User: How does this 69-residue minibinder sit on its target, a LysR family transcriptional regulator from Phenylobacterium sp.?

Target, possibly a single domain: MSAKPPPSLASLRAFAAAGRLQSLRDASRELRVTASAVSHHVRAVEEWLNTPLFVRASRQVRLTEAGRRLSDRLNRAFTELNEALVEAKGQAGPSVIRVSALPLFTSAYLIPRLARFEARFPGVSIEIETSHR

Starting design: GIVEPGVTYEERTEEIGGREYLIMDVFVNGRWVARLEVNLAFSPEIIREARQYVLDAAIQENRDIKAAQ

Structure prediction before any mutation:
């Protein structure tokens, strides 16, 4: 175990979203926090692990191999947490809708519409993963 | 299917592990932009609105493309 306290759930959630979207800005928009806050959260996770989770290439945000594995595991874990909470509220059935989409389509057209959908259907989330097909 | 000129989709259901999913691939001017995967155990209203969420995004991209021409 690291000598530092482990990262908060908020930091893990911010990293998981940034990994799925491969964009700190899109993650900040999905989570309704600042891009600076997402960057801070991601750094906190990297520092605790003593391992880089993103590759610093040009301006693009890309996961390292460790980052990819952690992102996949954390996104599955947060799905389980959400489903447990929905079940405890007496809601049966699925709670996550999956969309995979091109990065520019995601940031320009899907993310800006996400809040409207989720406000209409509390307890249902759209989880977007970027894909280059 | 055709939503409007320049926006099309291909839709199917698949049974995977005993669960039925709607799979919808969406195209703008023949270019794939997104895939929706939704469990058919969701209510019909949620399925319809999830489809429309992705299709409305594609419609807006198509309109932006036409406006730039």
């Amino acid at each position: 175990m690291s000598a530092k306290p482990p990262p908060s759930l908020a930091s893990l959630r911010a990293f998981a979203a940034a990994g799925r979207l491969q964009s700190l800005r899109d993650a900040s928009r999905e989570l309704r926090v600042t891009a600076s806050a997402v960057s801070h959260h991601v750094r906190a996770v990297e520092e605790w692990l003593n391992t880089p989770l993103f590759v610093r290439a040009s301006r693009q945000v890309r996961l390292t191999e460790a980052g990819r594995r952690l992102s996949d595991r954390l996104n599955r874990a947060f799905t389980e947490l959400n489903e447990a909470l929905v079940e405890a509220k007496g809601q049966a059935g699925p709670s996550v809708i999956r969309v995979s989409a091109l990065p520019l389509f995601t940031s320009a057209y899907l993310i800006p519409r996400l809040a409207r959908f989720e406000a209409r259907f509390p307890g249902v989330s759209i989880e977007i993963e970027t894909s280059h097909r | 299917g055709i939503v409007e000129p320049g926006v099309t989709y291909e839709e199917r259901t698949e049974e995977i592990g005993g669960r039925e999913y709607l799979i919808m691939d969406v195209f703008v001017n023949g270019r794939w932009v997104a895939r929706l995967e939704v469990n058919l155990a969701f209510s019909p209203e949620i399925i319809r609105e999830a489809r429309q969420y992705v299709l409305d995004a594609a419609i807006q991209e198509n309109r932006d493309i036409k406006a730039a021409q």

Model: All structures and binding outcomes here are computed predictions, not measurements. The binder's fourth strand pairs with a target strand, with Val33, Arg35 and Glu37 making backbone hydrogen bonds to target Leu102, Ser100 and Arg98. Binder Trp32 and Phe42 pack at either end. Alongside, the binder's helix settles Tyr53 among target Leu110, Leu114 and Phe117, while Glu45 and Glu49 form salt bridges with target Arg120.

User: How does the binder change Glu61Ile compare with the starting design?

Model: It probably matches it in predicted binding. Both side chains lie against target Phe105 and Tyr109, so making this helix position hydrophobic seems to add little. The start remains the working design.

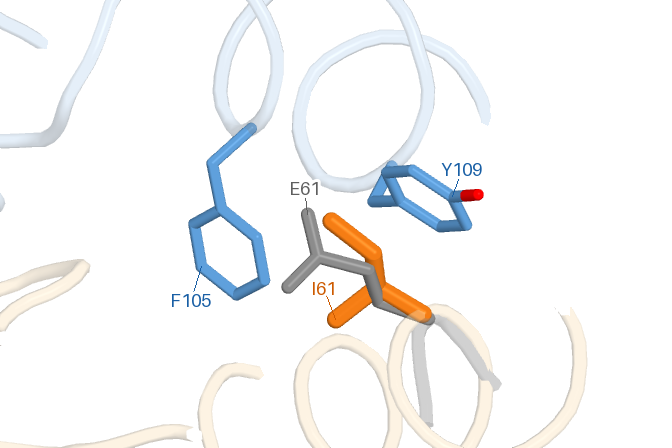
Glu61Ile beside target Phe105 and Tyr109, with the old side chain gray, the new one orange and target residues blue. Only one of the repeated predictions is pictured each time, with dashes for its possible hydrogen bonds; the discussion ignores those that don't recur across predictions.

User: Is it correct that the variant with Glu37Arg, Ile46Phe and Glu49Gln outperforms the working design?

Model: No, predicted performance is on par, so it is set aside. On the strand, Arg37 adds a hydrogen bond to target Ser100. On the helix, Phe46 reaches beyond target Phe121 to Ile97, Phe117 and Val124. However, Gln49 trades the salt bridge with target Arg120 for a hydrogen bond, and binder Glu45 and Ala50 lose packing. Gains and losses may cancel.

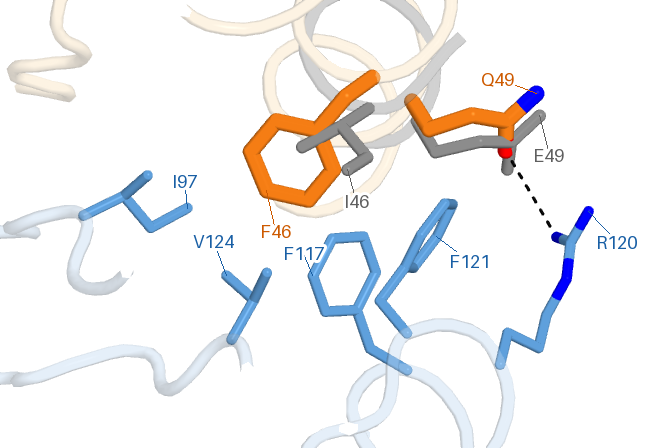
Ile46Phe and Glu49Gln with target Ile97, Phe117, Arg120, Phe121 and Val124.

User: What are Val33Ala, Ala34Asp and Glu37Pro together likely to do to binding?

Model: They are predicted to diminish it greatly and are dropped. The variant cannot be placed reliably, so any explanation is inference. Proline lacks the backbone NH used in strand pairing and could disrupt the link to target Arg98. Asp34 would bring charge against target Ala101 and Phe105, and Ala33 offers that ring less surface. No one change can be singled out.

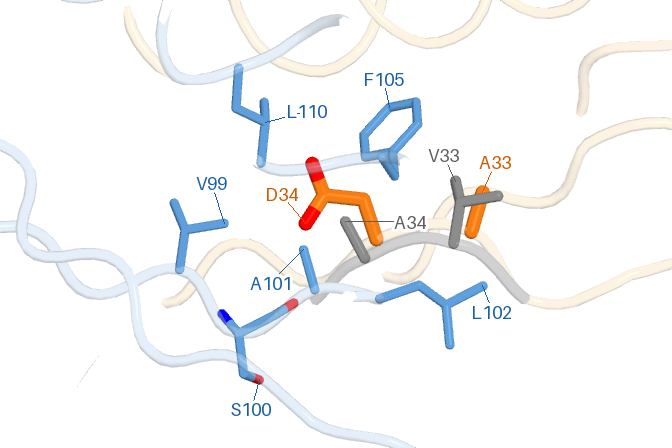
Ala34Asp and Val33Ala, overlaid on the earlier design's pose, near target Ala101, Leu102 and Phe105.

User: Is binding worse or better with Arg35Glu?

Model: Better, by prediction, and this becomes the working design. Arg35 holds a positive charge near target Arg133. Glutamate removes it while preserving the strand's backbone bond to target Ser100. A new salt bridge to Arg133 also appears, made by binder Asp25. Relieving the repulsion plausibly lets that pair form.

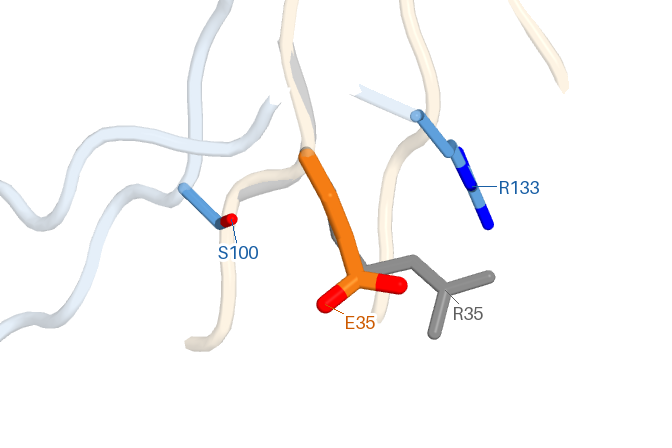
Arg35Glu with target Ser100 and Arg133.

User: Is the variant with Leu36Ser, Val38Ser and Glu61Gln predicted to be the better binder?

Model: No, it is predicted comparable and is not kept. Strand position 36 only grazes the target either way, and Ser38 gives up most of valine's contact with target Ile97. Gln61 stays against target Phe105 and Tyr109. Binder Ile46 gains contact with target Val124, perhaps compensating.

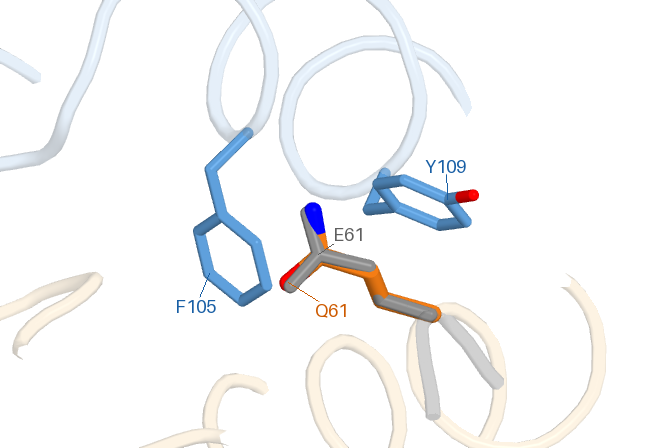
Glu61Gln beside target Phe105 and Tyr109.

User: Label Glu61Met as a gain, a loss or neutral for binding.

Model: Neutral in the predictions, so Glu61 stays. Methionine meets the same target rings, Phe105 and Tyr109. Glutamate, isoleucine, glutamine and methionine may all supply enough carbon chain for this contact.

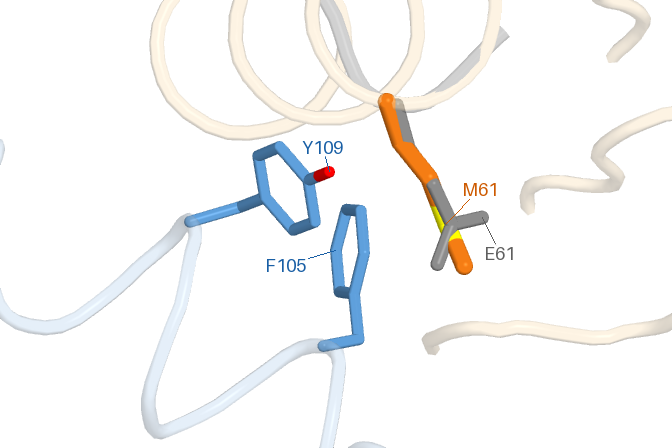
Glu61Met beside target Phe105 and Tyr109.

User: Evaluate Ala34Trp, Phe42Thr and Ile46Val together against the working design.

Model: The variant is expected to underperform it and is discarded. Trp34 reaches target Tyr109 and Leu110, but target Phe105 loses contact with binder positions 34, 57 and 58. In the loop, Phe42 covers target Pro94 through Ile97 and Val124, whereas threonine only brushes Pro94. New contacts from Val46 to target Val124 and from Val54 to target Val99 apparently fall short. Crowding at 34 and lost aromatic surface at 42 are both plausible causes.

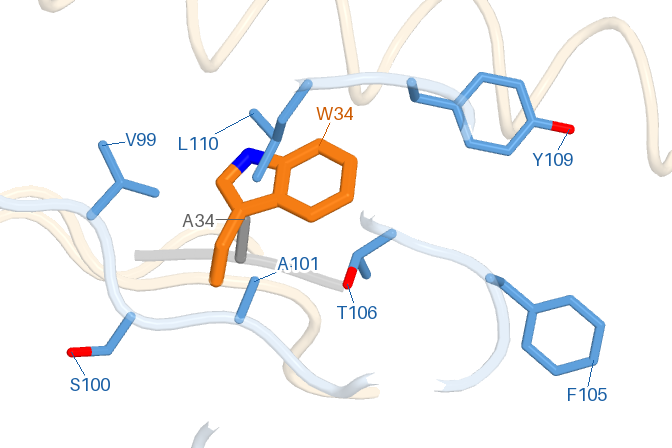
Ala34Trp amid target Ala101, Phe105, Tyr109 and Leu110.

User: Would it be correct to say Arg31Leu beats the working design?

Model: No, computed binding is on par, and Arg31 stays. This strand arginine only skims target Leu102, and leucine makes no lasting contact, so little seems to be at stake.

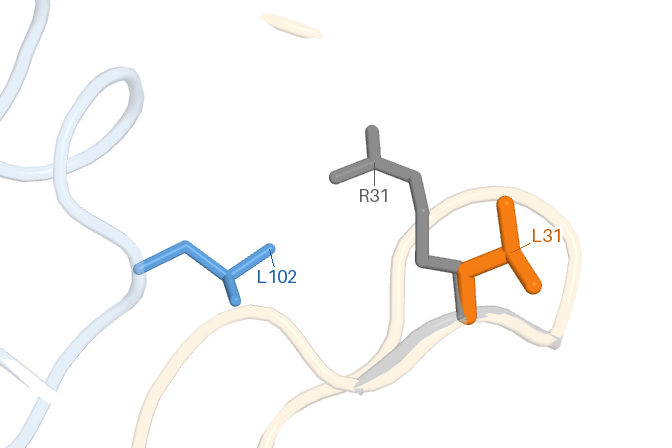
Arg31Leu near target Leu102.

User: What's Leu36Phe likely to do to binding?

Model: Likely nothing, going by the prediction, so it is left out. Leucine lightly touches target Ile97, Arg98 and Val99. The ring rests more fully on Ile97, and binder Ile46 picks up target Val124. The contacts do not explain why this brings no benefit.

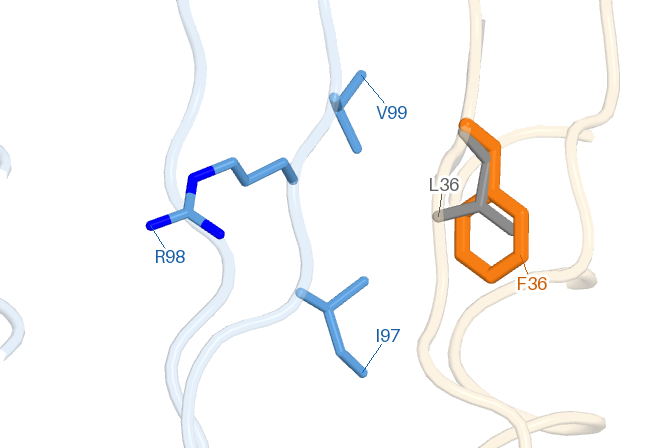
Leu36Phe with target Ile97, Arg98 and Val99.

User: Does Ala34Val make binding worse or better?

Model: Neither; modelled binding is unchanged, and Ala34 stays. Valine touches target Ala101 and Phe105 just as alanine does, suggesting room for a slightly larger nonpolar group but no reward for it.

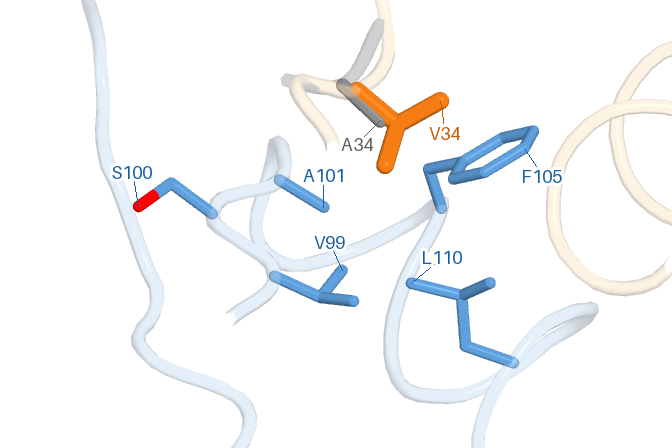
Ala34Val near target Ala101, Phe105 and Leu110.

User: Is Asp64Trp predicted to give the better binder?

Model: No, a comparable one, so Asp64 remains. Late in the helix, aspartate both touches and hydrogen-bonds to target Tyr109. Tryptophan keeps only the packing, its broad ring perhaps offsetting the lost bond.

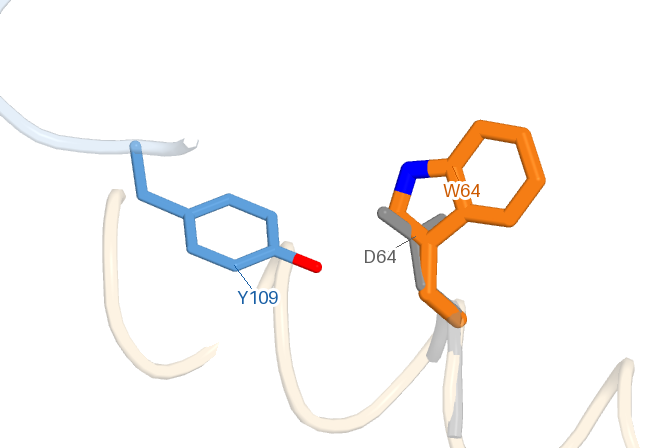
Asp64Trp beside target Tyr109.

User: Is Val33Ile a gain, a loss or neutral?

Model: It is predicted neutral and is not adopted. Isoleucine retains the backbone bond to target Leu102 and the contact with Phe105. It adds packing against Leu102, apparently too little to matter.

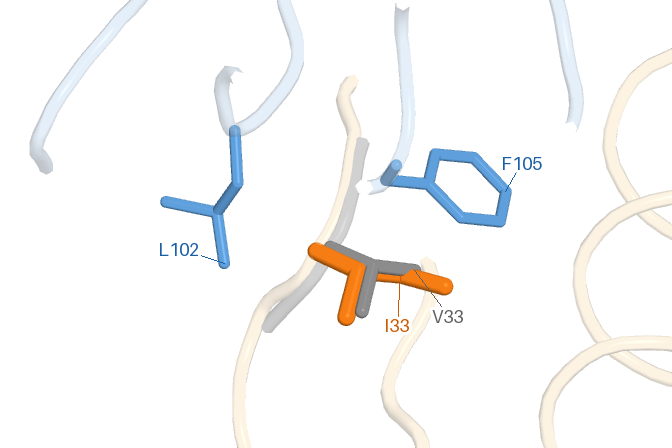
Val33Ile with target Leu102 and Phe105.

User: Evaluate the variant with Phe42Tyr, Ala57Met and Glu61Val.

Model: It probably matches the working design in computed binding and is not carried forward. Tyr42 hydrogen-bonds to the backbone of target Ser95 but loses packing there and on Val96. On the helix, Met57 extends beyond target Phe105 and Tyr109 to Leu110 and Arg113, while Val61 keeps glutamate's partners. Other new contacts include a salt bridge from binder Glu37 to target Arg98, so a busier interface need not mean a better prediction.

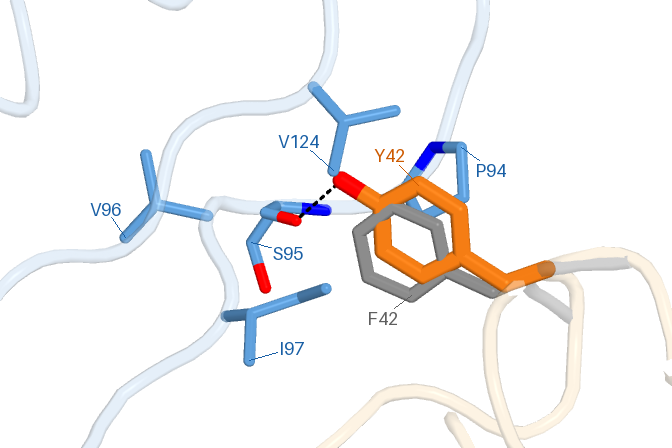
Phe42Tyr with target Pro94, Ser95, Val96, Ile97 and Val124.

User: Is it correct that Val33Leu, Asn39Ser and Gln60Lys together improve on the working design?

Model: No, expected binding is on par, and none is kept. Each retains its target partners: Leu102 and Phe105 for position 33, Pro94 for strand position 39, and Tyr109 and Arg113 for helix position 60. Binder Trp32 loses touch with target Ser131 at no evident net cost.

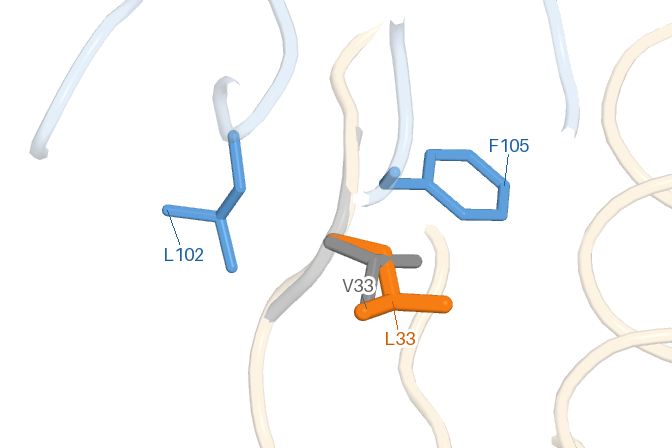
Val33Leu with target Leu102 and Phe105.

User: What are Glu11Ala, Asn39Asp and Glu49Asp likely to do?

Model: They likely enhance binding, the predictions say, and all three join the working design. The shorter Asp49 keeps the salt bridge to target Arg120 and contact with Phe121, while its other packing shifts from Arg120 to Phe117. Asp39 rests on target Pro94 as asparagine does, and position 11, on the second strand, has no stable target contact either way. A shorter acid may fit better at 49, and added negative charge at 39 may suit this arginine-rich site, but neither effect is isolated.

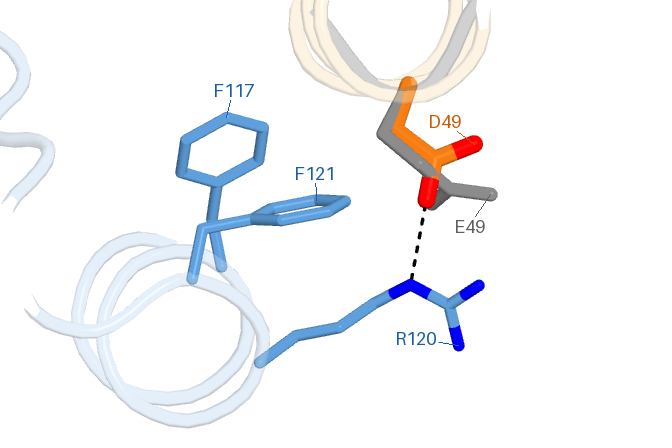
Glu49Asp with target Phe117, Arg120 and Phe121.

User: Is binding worse or better with Asp56Ala?

Model: Neither; it is predicted unchanged, so Asp56 stays. Both side chains make only glancing contact from the helix to target Arg113, suggesting that this acid contributes little.

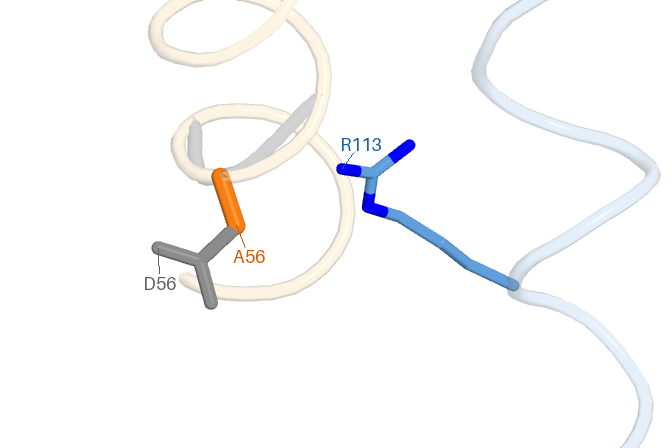
Asp56Ala near target Arg113, with the old binder overlaid on the new pose.

User: Which design comes out best overall?

Model: The one carrying Glu11Ala, Arg35Glu, Asn39Asp and Glu49Asp. It is predicted to bind far better than the start, with a confidently modelled interface.

Final design: GIVEPGVTYEARTEEIGGREYLIMDVFVNGRWVAELEVDLAFSPEIIRDARQYVLDAAIQENRDIKAAQ

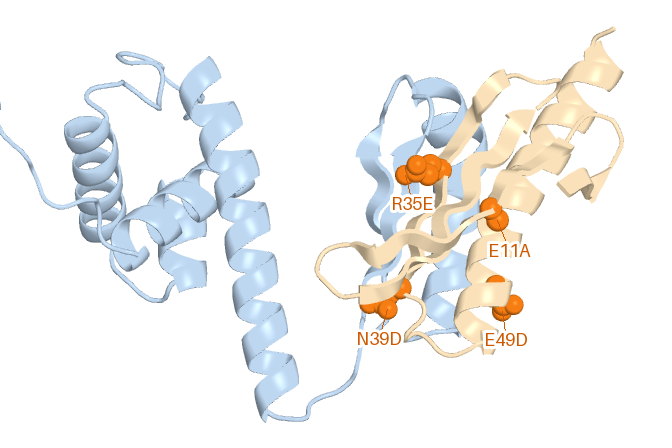
The whole final complex, with the target pale blue, the binder pale orange and side chains that differ from the start as orange spheres.

User: What does this target want from a binder?

Model: The predictions favor a strand paired through the backbone at binder positions 33, 35 and 37, flanked by aromatics at 32 and 42. Beside it, a helix presents Tyr53 to the target's hydrophobic face, though Tyr53 and Trp32 are never varied and are judged from contacts alone. Near target Phe105, aliphatic residues suit binder position 33 and small nonpolar ones suit 34, while 61 accepts varied side chains.

They also favor acids near the target's arginines: Glu35 and Asp25 by Arg133, and Glu45 and Asp49 by Arg120, with Asp49 favored as part of a set with Ala11 and Asp39. Extra hydrophobic bulk brings no predicted gain. The predictions argue against arginine at 35 and, on the weaker evidence of combined changes, against proline in the pairing strand, a charged or very large residue at 34, and a small one at 42.